Designing a minibinder for cellular retinoic acid-binding protein 1

The target is cellular retinoic acid-binding protein 1, which carries retinoic acid inside cells. The binder is a helical miniprotein of 74 residues.

Target sequence: MTFNGTWKVERNDNYDKFMEQMGINLVKRKLAAHDNLKMTIEQSGDTFHVKEHSNFRNLDIDFTLGVTFEYSLADGTDVSGSWTIEGDMMKGVFVRKDNGKQLTTTRVVQGDELIQSYSYDGVDAKRIFKRS

Starting binder sequence: DEEGEEDEELTKEFKEELEKLFDELLKMYPDNEDARKIFEGIAEEVMEFSNSELKEFLEELQAMKHEFKKLKYQ

In silico complex, binder last:
């Protein structure tokens, strides 16, 4: 399975509760839940370029598998961590700089869907993207 | 009973203020149909909010109004 391509968010599962646990305010949570997010993933060897674009969100992330890096989440939260691939699953483990708590993210491609799962502070969520 | 009536009147006031704020935001993005649809979808969803959620949403939305103006002029 390849992660490469353009992916459009189709549905969310418990994403509002996850964002609330992350400390994201109510207005930003509603904007994010209704926003038409498009994610483009380009992999070349171990290097990834991930671009997230929407009406209210532009994020451009470059990383190498297994190499620790820092970036800011769309809400401005600074994190440090890395991505690895375990079989067919991309796994990201990050720590928030402001409180030291861990954020775990996974990506799995199943047919025309990319399932992005999140775990933070006891709250699990999913965003399901459709290949476009 | 008394609290119930007061809650309903407060809900009406919050929803009226919310409509005014969304109208102001839509005027800041006059040619952005996607933003309009997003705000309209949010407005429909907040109709099911508790008074506590409505109050929080109104306070945060009012505070963010300046940020939306900045985005318009960039």

The site comprises the target's helical residues Leu26, Val27, Lys28, Lys30, Leu31 and His34, and its loop residues Asn25, Asp35, Asn36, Asn55 and Phe56. All structures and outcomes here are computed, not measured in an assay. Each trial mutates the binder and is compared with the best design so far, whose mutations carry forward.

1. Problem: Asp34 in helix 2 grazes the target's Asn55, and Glu60 in helix 3 rests on its Asn25 and Val27. What follows from aspartate 34 to serine and glutamate 60 to leucine? Solution: Computed binding is about unchanged, so the starting design stays. Ser34 hydrogen-bonds to the target's Asn55 and Leu60 adds contact with its Leu26, apparently for little net benefit.

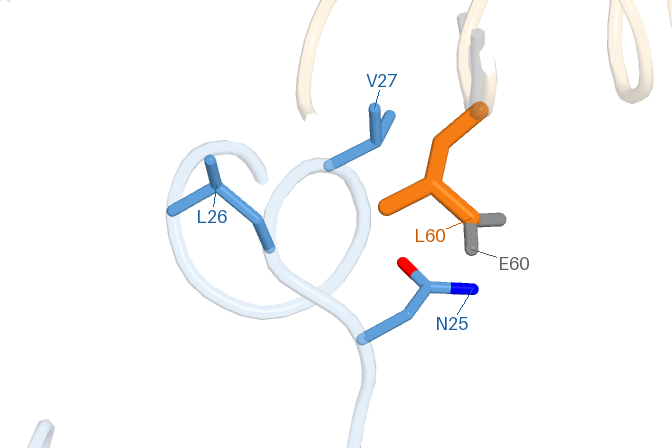
Glutamate 60 to leucine beside the target's Asn25, Leu26 and Val27, with the old side chain gray, the new one orange and target residues blue. Dashes in these pictures mark polar contacts in a single prediction; the text counts only contacts that most of the models share.

2. Problem: Glu45 forms a salt bridge with the target's Lys30 and a hydrogen bond with its His34. Glu53 brushes the target's Leu26, while Phe57 covers its Leu26, Val27 and Lys30. How do glutamate 45 to glutamine, glutamate 53 to methionine and phenylalanine 57 to methionine fare? Solution: Computed binding goes down sharply, and no reliable pose emerges. Losing the charge pair, the aromatic ring or both could be responsible.

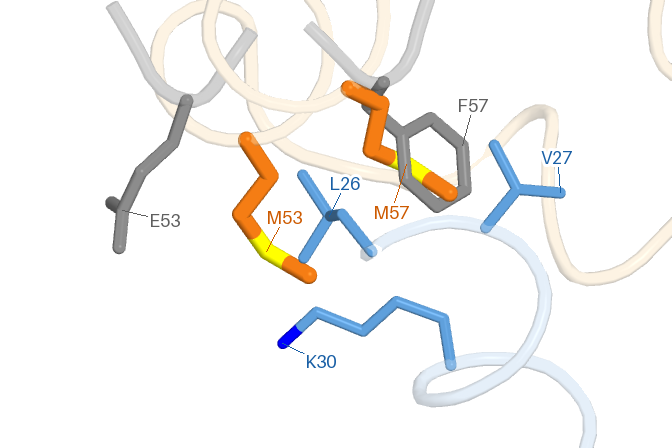
Phenylalanine 57 and glutamate 53 to methionine, with the target's Leu26, Val27 and Lys30.

3. Problem: Ile38 lies against the target's His34, Asn55 and Phe56, the loop residue Phe49 against its Leu26 and Lys30, and Glu60 against its Asn25 and Val27. What about isoleucine 38 to tyrosine, phenylalanine 49 to glutamate and glutamate 60 to threonine? Solution: The modelled interface deteriorates greatly, leaving the binder's placement uncertain. Tyrosine may crowd its spot, and glutamate is a poor partner for leucine.

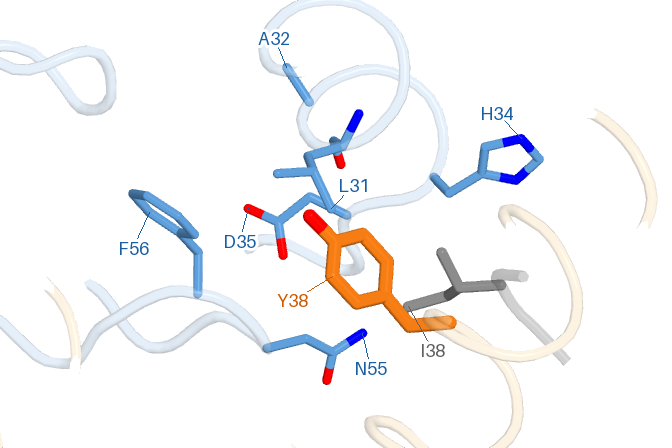
Isoleucine 38 to tyrosine among the target's Leu31, His34, Asn55 and Phe56.

4. Problem: In helix 2, Gly41 hardly reaches the target's His34, and Ile42 sits on its Lys30, Leu31 and His34. What comes of glycine 41 to alanine and isoleucine 42 to valine? Solution: Computed binding goes up, making this the best design so far. Ala41 meets the target's His34 and Val42 keeps isoleucine's partners. The binder's Ala35 and Phe39 gain the target's Phe56 and Leu31, respectively. Alanine may steady the helix while valine lets it seat closer, but their contributions cannot be separated.

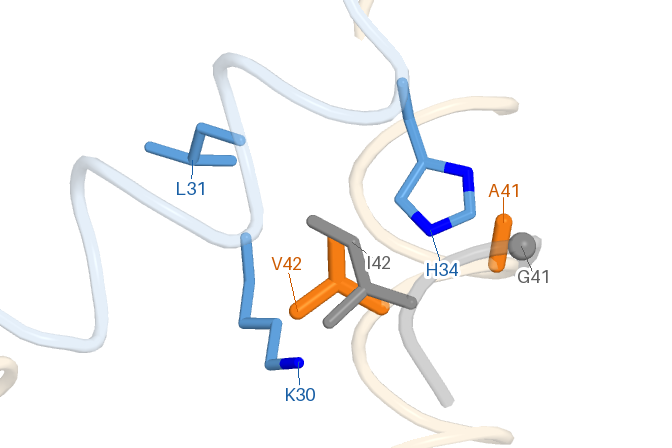
Isoleucine 42 to valine and glycine 41 to alanine, with the target's Lys30, Leu31 and His34.

5. Problem: Ile38 touches the target's His34, Asp35, Asn55 and Phe56, Val42 its Lys30, Leu31 and His34, and Glu60 its Asn25. What happens with isoleucine 38 to valine, valine 42 to phenylalanine and glutamate 60 to leucine? Solution: Computed binding goes down steeply, with no dependable pose. A ring may not fit at 42, and valine may underfill 38.

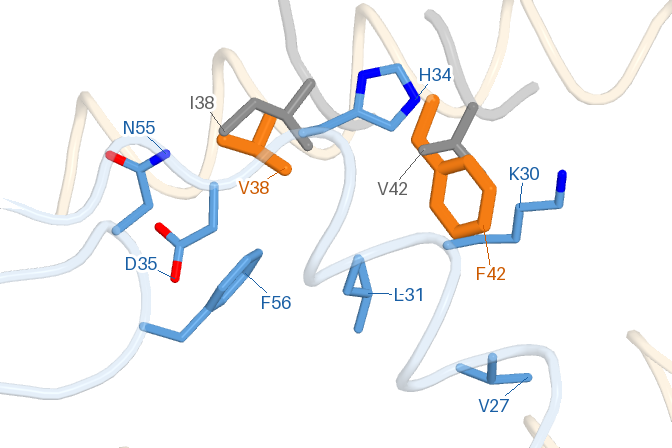
Isoleucine 38 to valine and valine 42 to phenylalanine, with the target's Lys30, Leu31, His34 and Phe56.

6. Problem: Asp34 skims the target's Asn55, and Phe49 leans on its Lys30. How do aspartate 34 to histidine and phenylalanine 49 to glycine compare? Solution: The modelled interface deteriorates. His34 on the binder stays marginal and Gly49 holds no lasting contact. A new salt bridge from the binder's Glu53 to the target's Lys30 seems not to replace the ring.

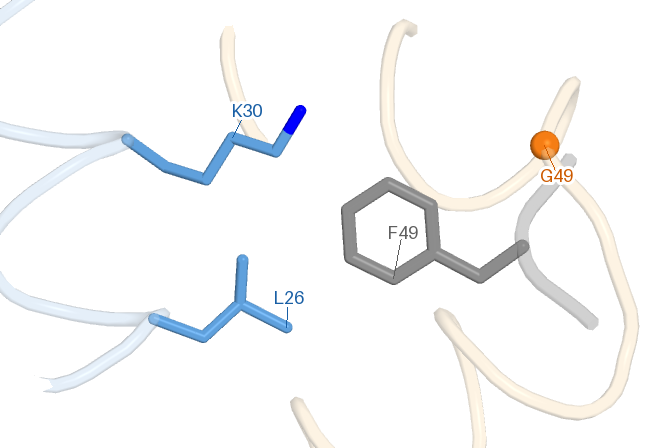
Phenylalanine 49 to glycine near the target's Leu26 and Lys30.

7. Problem: Asp34 grazes the target's Asn55, Phe57 covers its Leu26, Val27 and Lys30, and Phe68 meets its Leu31. What results from aspartate 34 to tyrosine, phenylalanine 57 to methionine and phenylalanine 68 to threonine? Solution: Computed binding goes far down, and the complex cannot be placed with confidence. Helix 3 loses rings that probably shield the target's hydrophobic side chains.

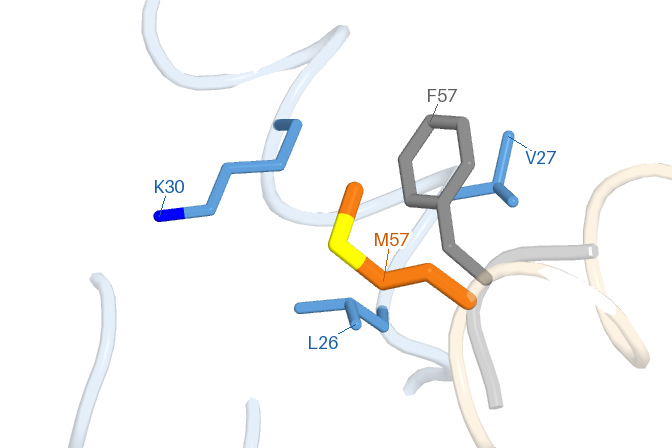
Phenylalanine 57 to methionine, overlaid on the earlier design's pose, with the target's Leu26, Val27 and Lys30.

8. Problem: Asp34 and Glu67 lightly touch the target's Asn55 and Lys28, respectively, and Phe49 rests on its Lys30. What do aspartate 34 to glutamine, phenylalanine 49 to histidine and glutamate 67 to threonine do? Solution: The modelled interface deteriorates severely, and no trustworthy pose remains. A more polar ring at 49, or a lost negative charge near the target's lysine, may contribute.

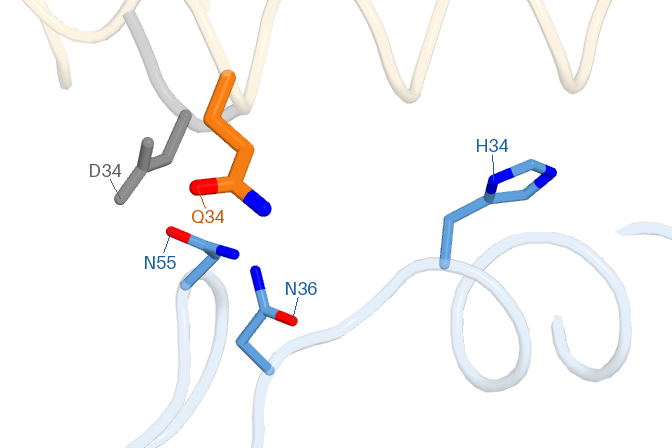
Aspartate 34 to glutamine near the target's His34, Asn36 and Asn55.

9. Problem: In helix 3, Glu60 touches the target's Asn25, and Met64 lies across its Val27 and Lys28. What follows from glutamate 60 to tyrosine and methionine 64 to alanine? Solution: Computed binding goes down heavily. Tyr60 adds the target's Val27 and the binder's Tyr29 reaches its Phe56, but Ala64 falls out of contact. Alanine is probably too short here, though the tyrosine may also cost something.

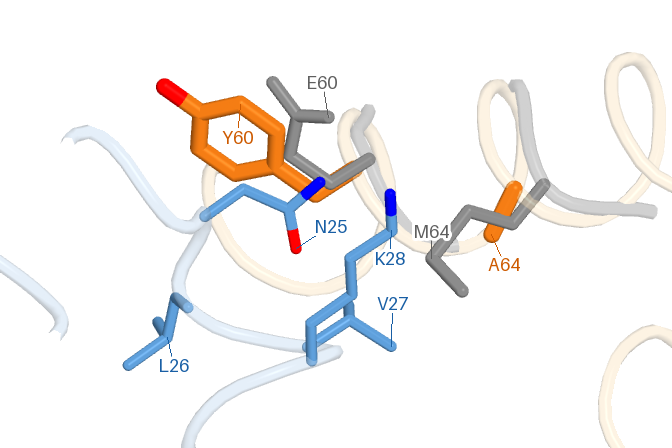
Glutamate 60 to tyrosine and methionine 64 to alanine, with the target's Asn25, Val27 and Lys28.

10. Problem: Along helix 3, Lys55 has no stable target contact, Met64 lies on the target's Val27 and Lys28, and Leu71 brushes its Phe56. What about lysine 55 to arginine, methionine 64 to valine and leucine 71 to alanine? Solution: The modelled interface improves, and this becomes the best design so far. Val64 keeps methionine's partners, while Arg55 and Ala71 stay clear of the target. The binder's Tyr29 gains the target's Phe56, although Val42, Glu45 and Glu56 lose some packing. Valine may offer enough reach with less flexibility, but no mutation is tested alone.

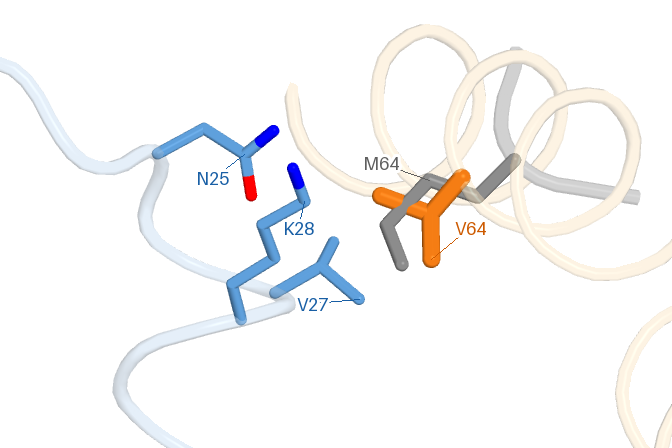
Methionine 64 to valine beside the target's Asn25, Val27 and Lys28.

11. Problem: The loop residue Tyr29 and helix 2's Ala35 both touch the target's Phe56, and Ala41 touches its His34. How do tyrosine 29 to methionine, alanine 35 to aspartate and alanine 41 to glutamate fare? Solution: Computed binding goes down drastically, without a credible pose. Burying carboxylates where methyl groups sat is a likely cost.

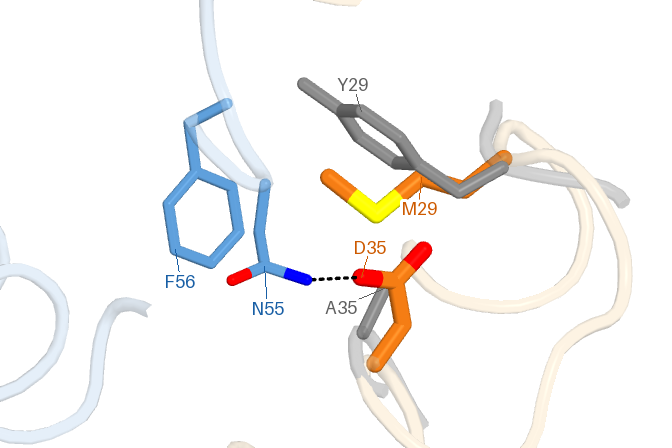
Tyrosine 29 to methionine and alanine 35 to aspartate, with the target's Asn55 and Phe56.

12. Problem: Asp34 skims the target's Asn36 and Asn55, Ala35 meets its Phe56, and Val46 its Lys30. What happens with aspartate 34 to serine, alanine 35 to tryptophan and valine 46 to tryptophan? Solution: The modelled interface deteriorates badly, and the binder shifts. Ser34 hydrogen-bonds to the target's His34 backbone and Asn55, and Trp35 lies on its Asn55 and Phe56. Trp46 finds no steady partner, and the binder's Tyr29 and Ile38 lose contacts, suggesting that the added bulk displaces helix 2.

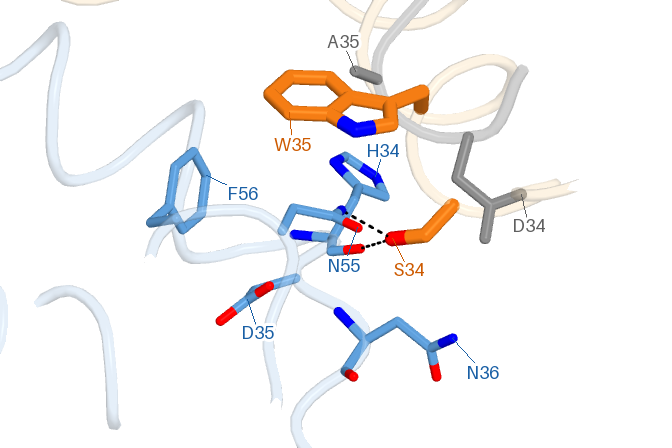
Aspartate 34 to serine and alanine 35 to tryptophan, with the target's His34, Asn36, Asn55 and Phe56.

13. Problem: Asp34 grazes the target's Asn36 and Asn55, Ala41 rests on its His34, and Glu60 brushes its Asn25, Leu26 and Val27. What comes of aspartate 34 to serine, alanine 41 to isoleucine and glutamate 60 to arginine? Solution: Computed binding goes down. Ser34 hydrogen-bonds to the target's Asn36 and Asn55, Ile41 keeps its His34, and Arg60 lies along its Asn25 and Val27. These contacts do not explain the decline.

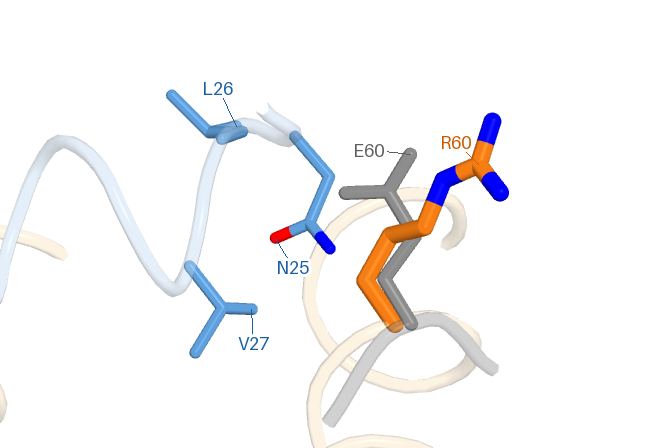
Glutamate 60 to arginine beside the target's Asn25, Leu26 and Val27.

14. Problem: Phe49 touches the target's Leu26, and Phe68 its Leu31 and Phe56. What do phenylalanine 49 to methionine and phenylalanine 68 to glutamine do? Solution: The modelled interface deteriorates. Met49 retains the target's Leu26, but Gln68 leaves its Leu31 and scarcely reaches its Phe56. A polar amide probably suits this greasy patch poorly.

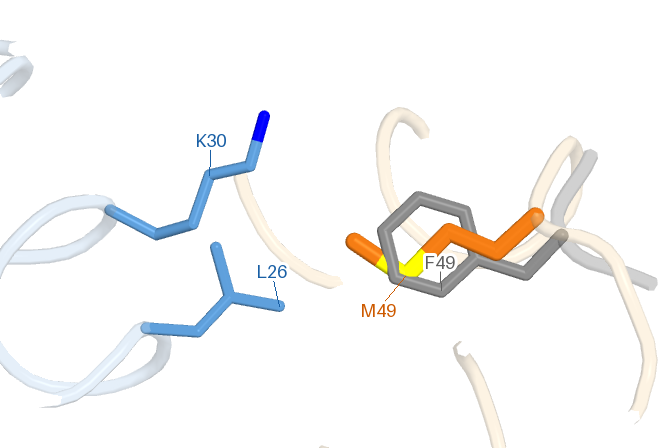
Phenylalanine 49 to methionine near the target's Leu26 and Lys30.

15. Problem: Ala35 meets the target's Phe56, Ile38 spans its Leu31, His34, Asp35, Asn55 and Phe56, and Leu61 touches its Val27. What results from alanine 35 to glutamine, isoleucine 38 to valine and leucine 61 to isoleucine? Solution: Computed binding goes down sharply. Gln35 hydrogen-bonds to the target's Asn55 backbone and Ile61 keeps its Val27, but Val38 loses its Asp35 and Asn55. The binder's Tyr29 and Asn32 also let go of the target's Phe56 and Asn55, perhaps pushed off by the longer glutamine.

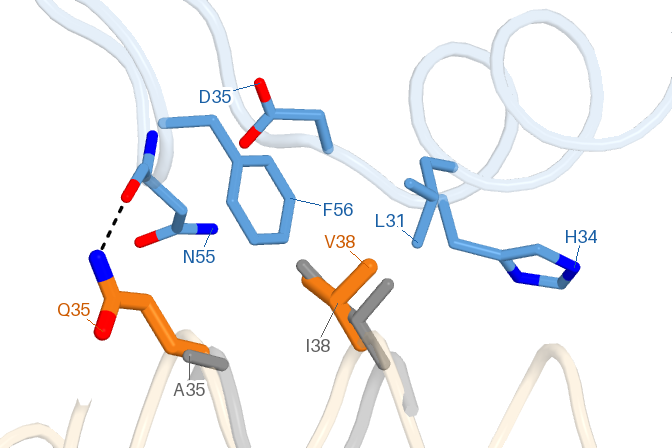
Isoleucine 38 to valine and alanine 35 to glutamine, with the target's Leu31, His34, Asn55 and Phe56.

16. Problem: Phe57 covers the target's Leu26 and Val27, Glu60 skims these and its Asn25, and Phe68 meets its Leu31 and Phe56. How do phenylalanine 57 to methionine, glutamate 60 to aspartate and phenylalanine 68 to tyrosine compare? Solution: The modelled interface deteriorates greatly. Met57 keeps the ring's partners and Asp60 hydrogen-bonds to the target's Leu26 backbone. Tyr68, however, disengages, and the binder's Phe39 and Val42 lose the target's Leu31. The added hydroxyl may disturb this hydrophobic cluster.

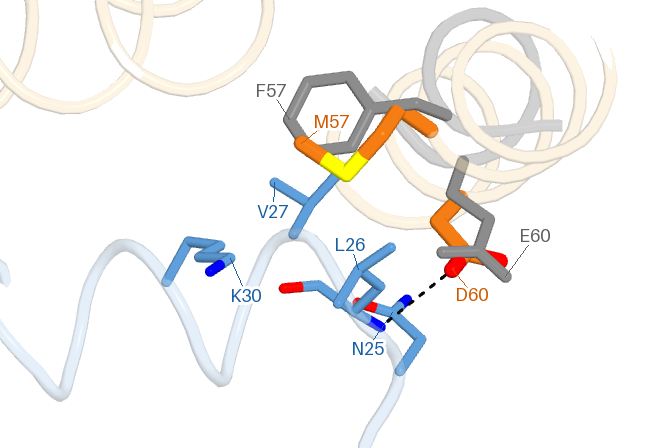
Phenylalanine 57 to methionine and glutamate 60 to aspartate, with the target's Asn25, Leu26, Val27 and Lys30.

17. Problem: Glu16 in helix 1 and Lys37 and Glu40 in helix 2 have no lasting target contacts. What follows from glutamate 16 to lysine, lysine 37 to arginine and glutamate 40 to arginine? Solution: Computed binding goes up, and this is now the best design so far. Arg37 hydrogen-bonds to the target's His34 backbone, while Lys16 and Arg40 remain unengaged. The binder's Asp34 gains hydrogen bonds to the target's Asn36 and Asn55, despite nearing its like-charged Asp35. These bonds may help, as may the binder's reduced negative charge.

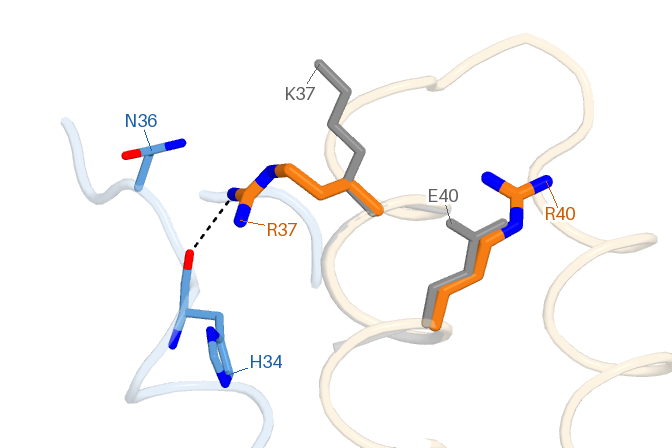
Lysine 37 and glutamate 40 to arginine, with the target's His34 and Asn36.

18. Problem: Thr11 in helix 1 and Ser52 in helix 3 make no steady target contact, while Ala35 sits against the target's Asn55 and Phe56. What about threonine 11 to isoleucine, alanine 35 to arginine and serine 52 to aspartate? Solution: The modelled interface deteriorates severely. Ile11 and Asp52 stay off the target, and Arg35 hydrogen-bonds to its Asn55 backbone. The binder's Tyr29, Asn32 and Val46 lose contacts, again suggesting too little room at 35.

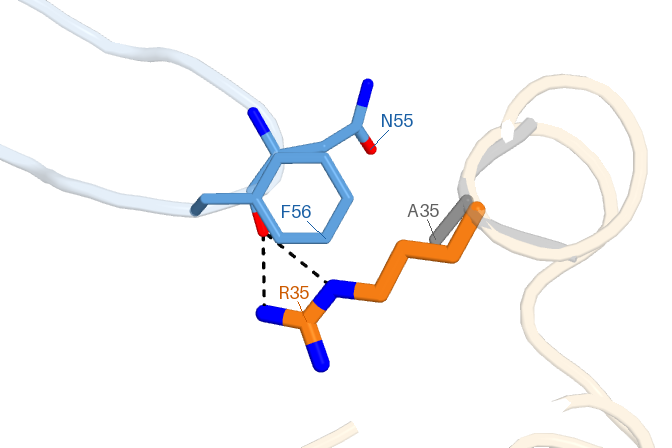
Alanine 35 to arginine beside the target's Asn55 and Phe56.

The overall best design comes from trial 17 and carries the mutations of trials 4, 10 and 17. Its computed binding is far above that of the start, and its interface is predicted with confidence.

Final binder sequence: DEEGEEDEELTKEFKKELEKLFDELLKMYPDNEDARRIFRAVAEEVMEFSNSELREFLEELQAVKHEFKKAKYQ

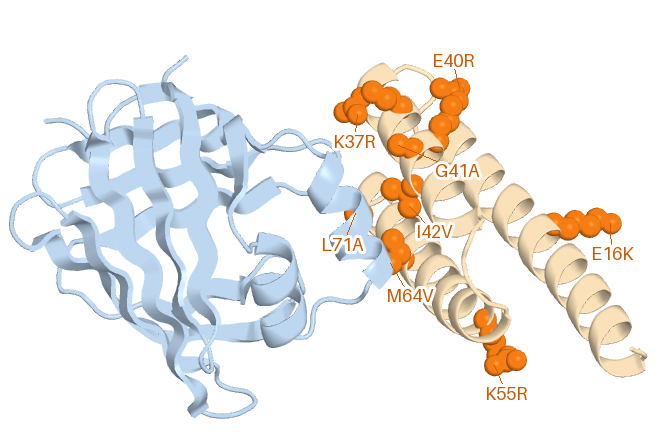
The whole final complex, with the target pale blue, the binder pale orange and side chains that differ from the start as orange spheres.

Because mutations came in groups, the preferences of single positions are inferences. The predictions favor a hydrophobic center, with the binder's Ile38, Phe39 and Phe68 against the target's Leu31 and Phe56, and the binder's Phe49, Phe57, Leu61 and Val64 along the target's Leu26 and Val27. They favor compact side chains where the chains meet closely: alanine at binder positions 35 and 41, and valine at 42 and 46. Around the rim they favor polar partners: the binder's Glu45 and Glu67 for the target's Lys30 and Lys28, Arg37 for its His34 backbone, and Asn32 and Asp34 for its Asn55. They disfavor larger residues at binder position 35, bulky rings at 42 or 46, alanine at 64, and replacing Ile38 or the phenylalanines at 49, 57 and 68, even when the design gains a hydrogen bond.